The binder, an antibody Fv, covers a largely helical surface of an excisionase from Bacillaceae. One part of that surface is acidic, with glutamates and an aspartate around the end of a helix and the loop that follows. Beside it lies a greasy patch of leucine, valine and aromatic side chains.

Target sequence: MILNELGKLYSVETVAELLDVEEQTIRKWIKEGKLKALKLAGTTLKVAETELERFVLQAFYQSSKGGK

Starting heavy and light chains: VH: QVQLQESGPGLVKPSETLSLTCTVSGGSISFGYATWGWIRQPPGKGLEWIGSINFFAIPSYNPSLKSRVTISVDTSKNQFSLKMNSMTAADTAVYYCARITLGESSDSPNKFFRYFEYWGQGTLVTVSS VL: QSALTQPPSVSGAPGQRVAISCTGSSAYIRSGHGIHWYQQLPRTAPKLLIYGNSNRPSGVPDRFSGSQSGTSASLVITGLQPEDEADYFCQSRDRKQRRFVFGTGTKVTVL

Backbone model:
Amino acid sequence: MILNELGKLYSVETVAELLDVEEQTIRKWIKEGKLKALKLAGTTLKVAETELERFVLQAFYQSSKGGK
Amino acid sequence: QVQLQESGPGLVKPSETLSLTCTVSGGSISFGYATWGWIRQPPGKGLEWIGSINFFAIPSYNPSLKSRVTISVDTSKNQFSLKMNSMTAADTAVYYCARITLGESSDSPNKFFRYFEYWGQGTLVTVSS
Amino acid sequence: QSALTQPPSVSGAPGQRVAISCTGSSAYIRSGHGIHWYQQLPRTAPKLLIYGNSNRPSGVPDRFSGSQSGTSASLVITGLQPEDEADYFCQSRDRKQRRFVFGTGTKVTVL
């Protein structure tokens, strides 16, 4: 199942709610390349669950001040 | 189990700055999708959300208070704090800190909501000369 | 005014059923929206009673139930007990402004 390899696909609205930030912040992070998104049907941005997990883990890792 | 405790002065003079700290125990303030909030309740009145701070240390504020409120986190002490400038008698209230928890809707997959799962005991702040 | 309106008070005798409404605009209450309820016993902090419209945290008796329909949510207490005498608040989130809003509060009196 090719789509199952991506995990769930979240809207920008859902990611903003999940991370407790404004949608504008999510769109900014996508534009800056910090958070990767898929563009579906020409206008719809989606964030894969695996990418969101990577992004959250990277933020957590930096806050812990570990060597990596 | 997560526990929260407010600390700070109970009396503040008009025009001065309120400074409160919430100490979190039984869990890490920097772990998960948790958000940490401040709520107040004037005597005999309802609850008002002041603001919150997420695990990215990005605050969100009630628009009516935003110009005079600052919320910050100190992960090394497992604490988050409230500063509120220009206090007046109208700011006399019990101040609560709380953990704001992420939940998923059973009715709509991939829909999420946030609620105040754990509360501190509250601390009365009186603004008086 | 608060964006979430509750009746100021309701009352019932022990064993009876009481219901508390929470009404607001579609910005705060609509299908798929999570409405949460808090019990505040006298001189204590609020305590989570219901989350996500109808879910009870561990330790909350099943005589407490919640529901949401249209622009209204409801908390129902069946088998009313003297210890249920408290203030009750609903809570939602304005998704556009990303703010939390509490209802006006309801005092439940046990006769």

Every structure and effect here is computational, with each verdict coming from a predicted complex and none from an experiment. Residues are numbered sequentially along each chain, not by an antibody numbering scheme. Binder residues are marked heavy or light, and each mutant is compared with the parent sequence, the best design up to that point.

At the start, aromatic residues in heavy CDR-H1 and CDR-H2 lie against target L18, L19, W29 and the helix carrying F55, V56, A59 and F60. Heavy CDR-H3 reaches across target K8, Y10, T14 and L18, while light CDR-L3 offers arginines to target E17 and D20.

Q: What does heavy N54->Y, in CDR-H2, do?

A: It is predicted to be harmless, but no improvement. The asparagine hydrogen bonds to the backbone of target L19 and D20 and rests against D20. The tyrosine gives these up to lean on L19, and heavy T35 also loses its hydrogen bond to D20. Elsewhere, heavy Y33 shifts from target V56 to L52, heavy S30 takes over from heavy F31 at target F60, and heavy T75 gains a hydrogen bond to target S63. The new contacts may offset the lost ones. The parent sequence stays.

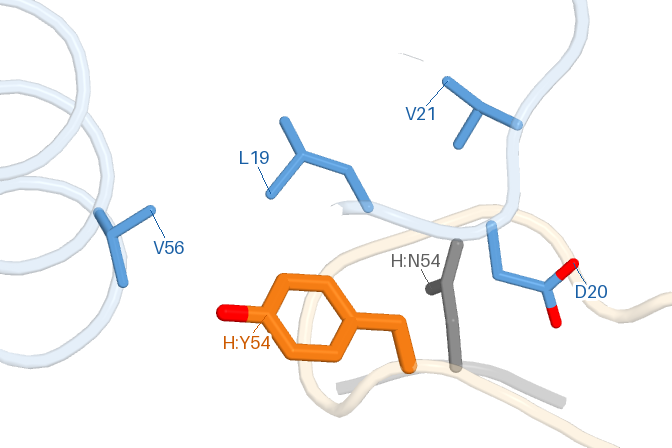
Heavy N54->Y beside target L19, D20, V21 and V56, with the old side chain in gray, the new one in orange and target residues in blue. Dashes in these pictures mark polar contacts in a single prediction; a bond that most other predictions lack is treated as absent in the text.

Q: How does the pair heavy T35->S and heavy I58->M fare?

A: This mutant comes out ahead in the prediction. In CDR-H1, serine keeps the threonine's hydrogen bond to target D20 but, lacking the methyl group, no longer presses against it. In CDR-H2, the isoleucine sits on target W29, whereas the flexible methionine only grazes V21, T25 and W29. Heavy N54 loses its bond to the target L19 backbone, and light R98 its close fit against target D20. These contacts do not explain the gain, and neither mutation can be credited alone. Both enter the parent sequence.

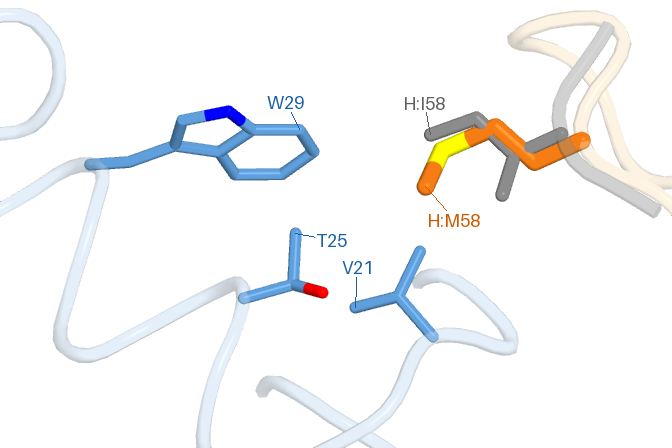
Heavy I58->M with target V21, T25 and W29.

Q: What happens with heavy S30->Q, S35->V and N54->D together?

A: They are predicted to weaken binding severely, and the mutant has no dependable placement on the target. In the parent sequence, heavy S30 in CDR-H1 just brushes target F60, heavy S35 hydrogen bonds to target D20, and heavy N54 bonds to that residue's backbone. Valine has no hydroxyl to offer, and aspartate would put a negative charge next to D20. Either could plausibly upset this polar site, though the mutations are not separated. None is kept.

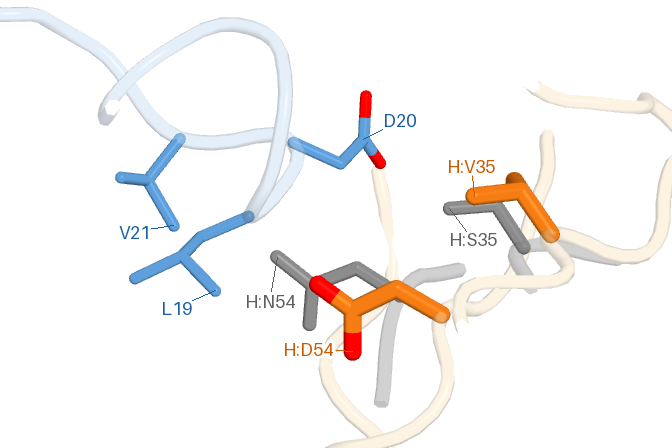
Heavy N54->D and S35->V near target L19, D20 and V21.

Q: And heavy L102->M combined with light R93->Y?

A: The modelled interface deteriorates. Methionine in CDR-H3 covers target L18 much as leucine does. In CDR-L3, the arginine forms salt bridges with target E17 and D20, while the tyrosine keeps only a hydrogen bond to D20. Heavy E104 also loses its salt bridge to target K8, and heavy N110 and F112 leave target Y10, although some packing is gained at target T14, V21 and W29. Removing a positive charge from an acidic surface is a likely cause, but is not tested alone. The parent sequence is retained.

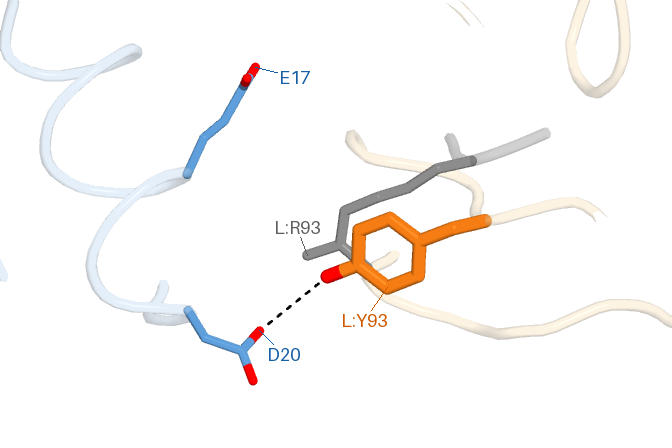
Light R93->Y facing target E17 and D20.

Q: What is the effect of heavy F112->Y, in CDR-H3?

A: The prediction stays about level. The phenylalanine lies against target Y10, T14 and L18, and the tyrosine holds on to T14 and L18 with no hydrogen bond from its added hydroxyl. Packing also lapses between heavy F31 and target F60, and between light R93 and target E17. Either ring seems able to cover this spot, and the Y10 contact appears dispensable. The mutation is not adopted here.

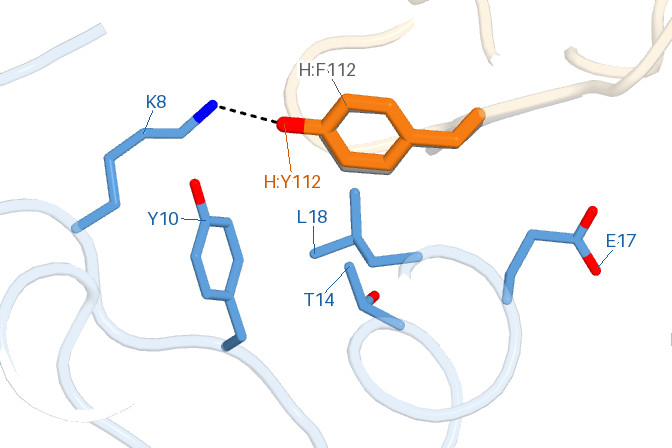
Heavy F112->Y among target K8, Y10, T14, E17 and L18.

Q: How does the design respond to heavy Y33->Q plus light R93->N?

A: By the model, it is less likely to bind. The CDR-H1 tyrosine rests on target L19 and V56, but the polar glutamine finds no lasting contact. The asparagine at light 93 hydrogen bonds to target E17 in place of the arginine's salt bridges to E17 and D20. Heavy N54 slips from target D20 to the L19 backbone and heavy F31 leaves target F60, while heavy F56 and M58 gain some packing. Lost hydrophobic cover and lost charge pairing may both contribute. Neither mutation is carried forward.

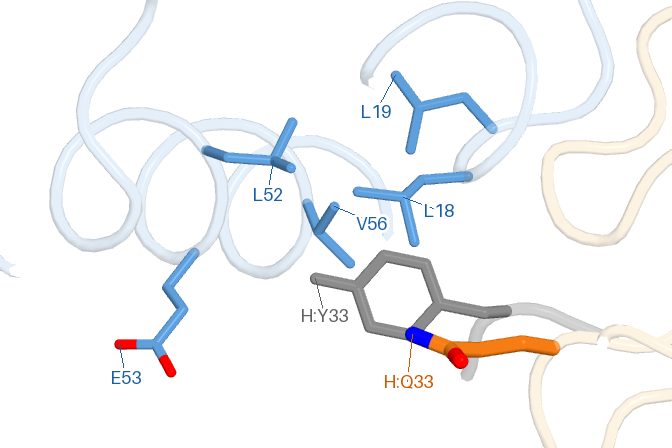
Heavy Y33->Q with target L18, L19, L52, E53 and V56.

Q: What comes of heavy S30->R, F55->L and F112->Y?

A: The combination is predicted to strengthen binding. Where serine hardly reaches target F60, the long arginine lies along F60 and S64. Leucine at heavy 55, in CDR-H2, contacts target V56 and F60, whereas the phenylalanine touches A59 and F60. Heavy Y112 again covers target T14 and L18 without Y10. Heavy M58 settles onto target W29, while heavy F31 and N110 lose contact with target F60 and Y10, respectively.

Since heavy F112->Y alone changes little, the gain probably involves position 30, position 55 or both, perhaps through a better fit along the helix bearing target F60. All three mutations join the parent sequence.

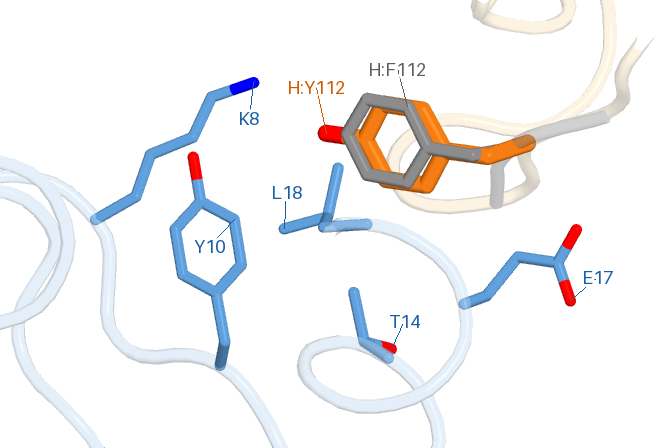
Heavy F112->Y and the surrounding target K8, Y10, T14, E17 and L18.

Q: Where do heavy Y33->P, S52->T and N54->D leave the design?

A: Far behind in the prediction, with no reliable bound arrangement. In the parent sequence, heavy Y33 spans target L19, L52 and V56, heavy S52 in CDR-H2 skims target D20, and heavy N54 bonds to the D20 backbone. Proline removes the aromatic ring and restricts the loop, threonine adds bulk, and aspartate again brings like charges together. Any of these could be responsible, and all are discarded.

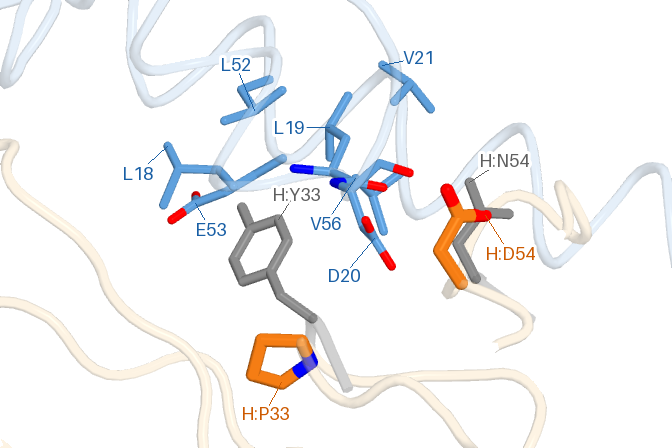
Heavy Y33->P and N54->D, with the mutant laid onto the parent sequence's pose, near target L18, L19, D20, V21, L52 and V56.

Q: What about heavy S35->K, S52->H and L55->R?

A: These are predicted to be very harmful, and no trustworthy complex emerges. The serines they replace sit close to target D20, with heavy S35 hydrogen bonded to it, and heavy L55 lies on target V56 and F60. Lysine might seem a natural partner for an aspartate, but it and histidine may be too large for this space. Arginine, meanwhile, would bring charge onto a nonpolar surface. The parent sequence is unchanged.

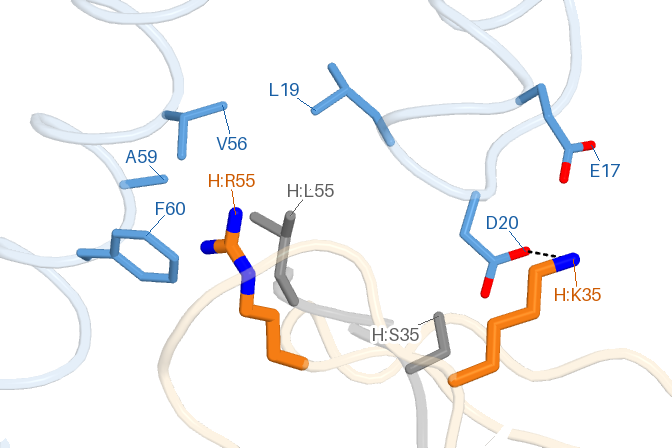
Heavy S35->K and L55->R with target E17, L19, D20, V56, A59 and F60.

Q: How do heavy L55->H, F56->L and Y112->H affect the interface?

A: The modelled interface deteriorates sharply. Histidine at heavy 55 touches target L19 instead of V56 and F60. Heavy F56, in CDR-H2, nestles among target L19, W29, F55 and A59, but the smaller leucine reaches only A59. Histidine at heavy 112 keeps target L18 and trades T14 for E17. Heavy Y33 also leaves target V56, and heavy N54 moves from target D20 to the L19 backbone.

New salt bridges, from light R95 to target E13 and light R98 to target E17, do not rescue the mutant. This suggests that extra charge pairs cannot make up for a poorly covered hydrophobic patch. The mutations are dropped.

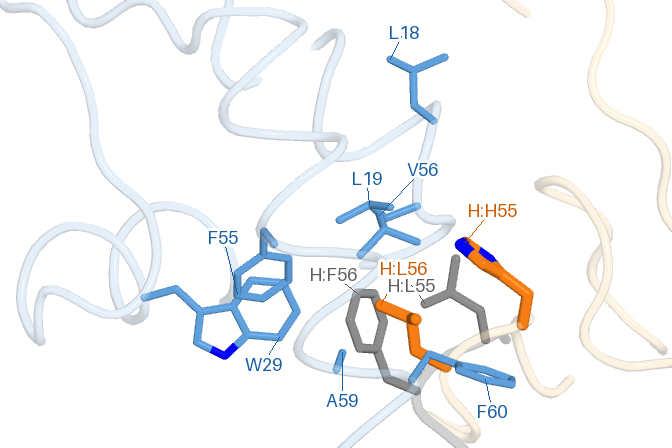
Heavy F56->L and L55->H against target L18, L19, W29, F55, V56, A59 and F60.

Q: What follows from heavy N54->D, L55->Y and F56->S?

A: The mutant is much less likely to bind, by the model, which cannot place it with confidence. The original residues supply the bond to the target D20 backbone, the contact with target V56 and F60, and the ring among target L19, W29, F55 and A59. Serine cannot fill that ring's space, tyrosine is bulkier than leucine, and aspartate may repel D20. Every mutant carrying heavy N54->D loses its pose, but always alongside other mutations, so its role remains an inference. Nothing is kept.

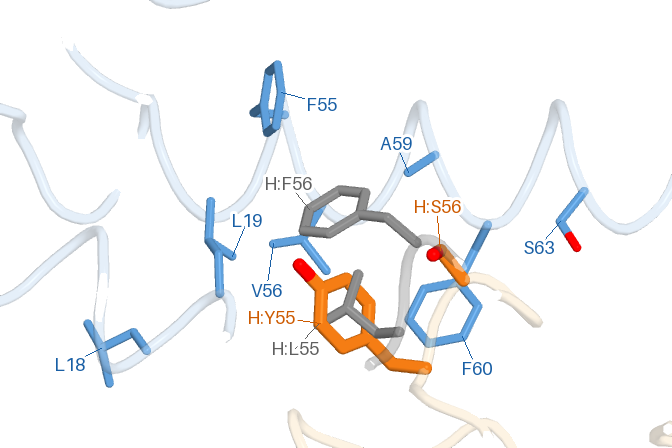
Heavy L55->Y and F56->S near target L18, L19, F55, V56, A59, F60 and S63.

Q: How does a mutant with heavy S35->Y, N110->Q and R114->Y compare?

A: It falls well behind in the prediction. Tyrosine at heavy 35 gives up the serine's hydrogen bond to target D20, bonding to the L18 backbone and pressing on L19 and D20 instead. In CDR-H3, glutamine contacts target Y10, which the asparagine only skirts. Heavy R114 hydrogen bonds to the backbone of target E17 and L18, and its replacement keeps only the E17 bond.

Heavy K111 gains a salt bridge to target E13 and heavy F31 returns to target F60. However, salt bridges from heavy E104 to target K8 and light R93 to target E17 disappear, as does the contact of heavy L55 with target V56. Crowding near D20 and the loss of an arginine at the helix end are both plausible causes. The parent sequence stands.

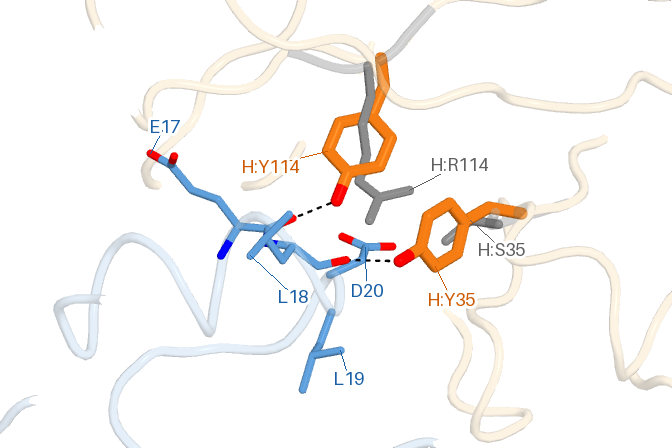
Heavy R114->Y and S35->Y beside target E17, L18, L19 and D20.

Q: What do heavy F31->S, S35->N and N110->G change?

A: Very little, as the set is predicted to be harmless. Neither phenylalanine nor serine at heavy 31, in CDR-H1, holds a stable contact, and both asparagine and glycine at heavy 110 merely brush the target. Asparagine at heavy 35 preserves the hydrogen bond to target D20 and adds packing against it, while heavy Y33 loses target V56. Positions 31 and 110 appear peripheral, and position 35 seems to accept another compact hydrogen bond donor. With no gain, the parent sequence stays.

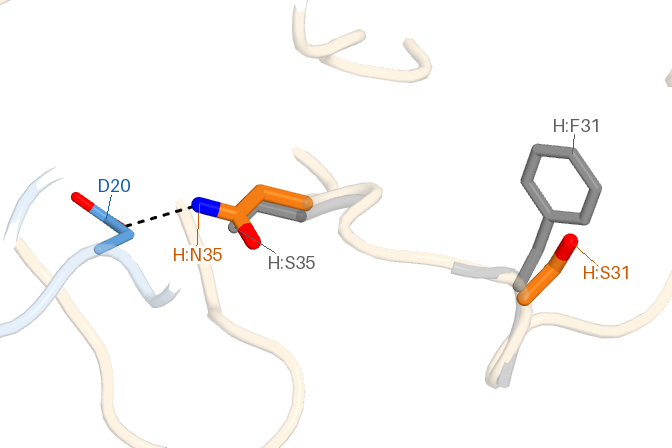
Heavy S35->N and F31->S, shown with target D20.

Q: What does heavy R30->N do by itself?

A: The modelled interface improves. The arginine lies along target F60 and S64, while the shorter asparagine keeps F60 and hydrogen bonds to target S63. Heavy T75, in the framework, gains a bond to the S63 backbone, and heavy Y33 adds contact with target L18. Light R95 gains a salt bridge to target E13 and stops packing against E17. A short amide may suit this spot because it can touch the ring and engage the neighboring serine at once. The mutation passes into the parent sequence.

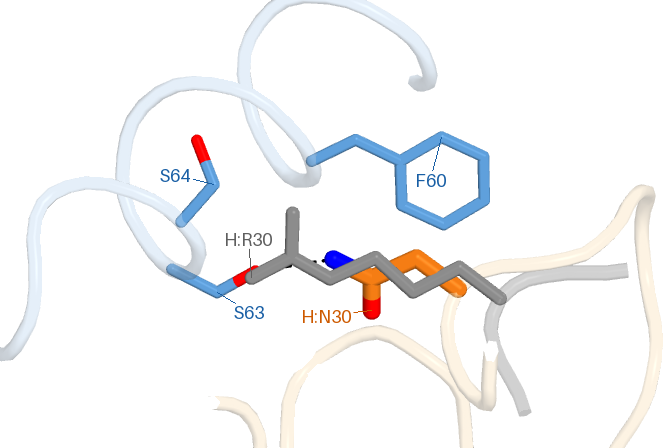
Heavy R30->N with target F60, S63 and S64.

Q: And heavy N30->F?

A: It is predicted to weaken binding. Phenylalanine still meets target F60, but its side chain cannot hydrogen bond to S63. Also lost are the bond from heavy T75 to the target S63 backbone, the contact of heavy L55 with target V56, and the salt bridge from light R95 to target E13. Touching F60 seems to be only part of this position's job, with the polar link to S63 supplying something a larger ring cannot. Asparagine stays.

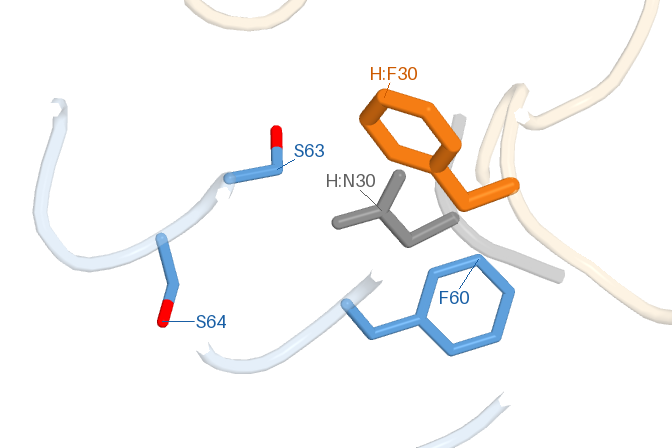
Heavy N30->F next to target F60, S63 and S64.

The best design overall carries heavy S30->N, T35->S, F55->L, I58->M and F112->Y, with the light chain unchanged. It comes out far ahead of the start in the prediction, and its interface is modelled with confidence.

Final heavy and light chains: VH: QVQLQESGPGLVKPSETLSLTCTVSGGSINFGYASWGWIRQPPGKGLEWIGSINLFAMPSYNPSLKSRVTISVDTSKNQFSLKMNSMTAADTAVYYCARITLGESSDSPNKYFRYFEYWGQGTLVTVSS VL: QSALTQPPSVSGAPGQRVAISCTGSSAYIRSGHGIHWYQQLPRTAPKLLIYGNSNRPSGVPDRFSGSQSGTSASLVITGLQPEDEADYFCQSRDRKQRRFVFGTGTKVTVL

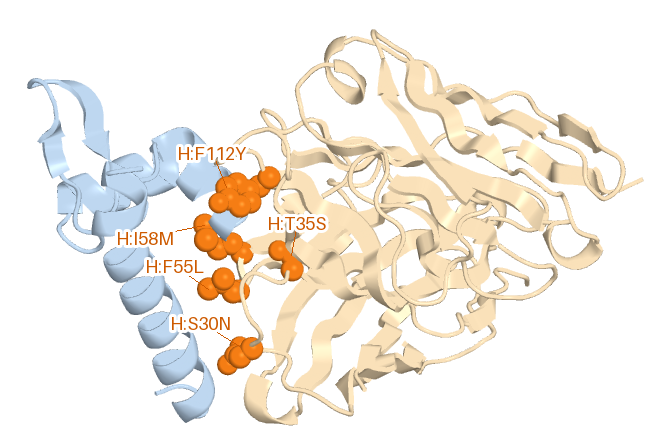
The whole final complex, with the target in pale blue, the binder in pale orange and side chains that differ from the start as orange spheres.

The predictions favor a binder that covers this target's hydrophobic patch while meeting its acidic edge with arginines and compact polar groups. On the patch, they favor aromatic rings at heavy 33 and 56, over target L18, L19, W29, L52, F55, V56 and A59, with leucine at heavy 55 against target V56 and F60. Heavy M58 rests on target W29 and heavy L102 on target L18, while either phenylalanine or tyrosine serves at heavy 112. At heavy 30, asparagine, which reaches both target F60 and S63, is preferred to arginine or phenylalanine.

On the acidic side, the favored design keeps light R93, R95 and R98 against target E13, E17 and D20, and heavy R114 on the backbone of target E17 and L18. Heavy 35 does well with a small hydrogen bond donor for target D20, such as serine or asparagine. Heavy 54 stays uncharged, with asparagine or tyrosine performing similarly, and heavy 31 and 110 appear to have room for change.

The predictions disfavor aspartate at heavy 54, bulky or purely nonpolar residues at heavy 35, charge at heavy 55, loss of the rings at heavy 33 and 56, and replacement of light R93 or heavy R114. These warnings come from mutations made in combination, so they are less certain than the preference at heavy 30.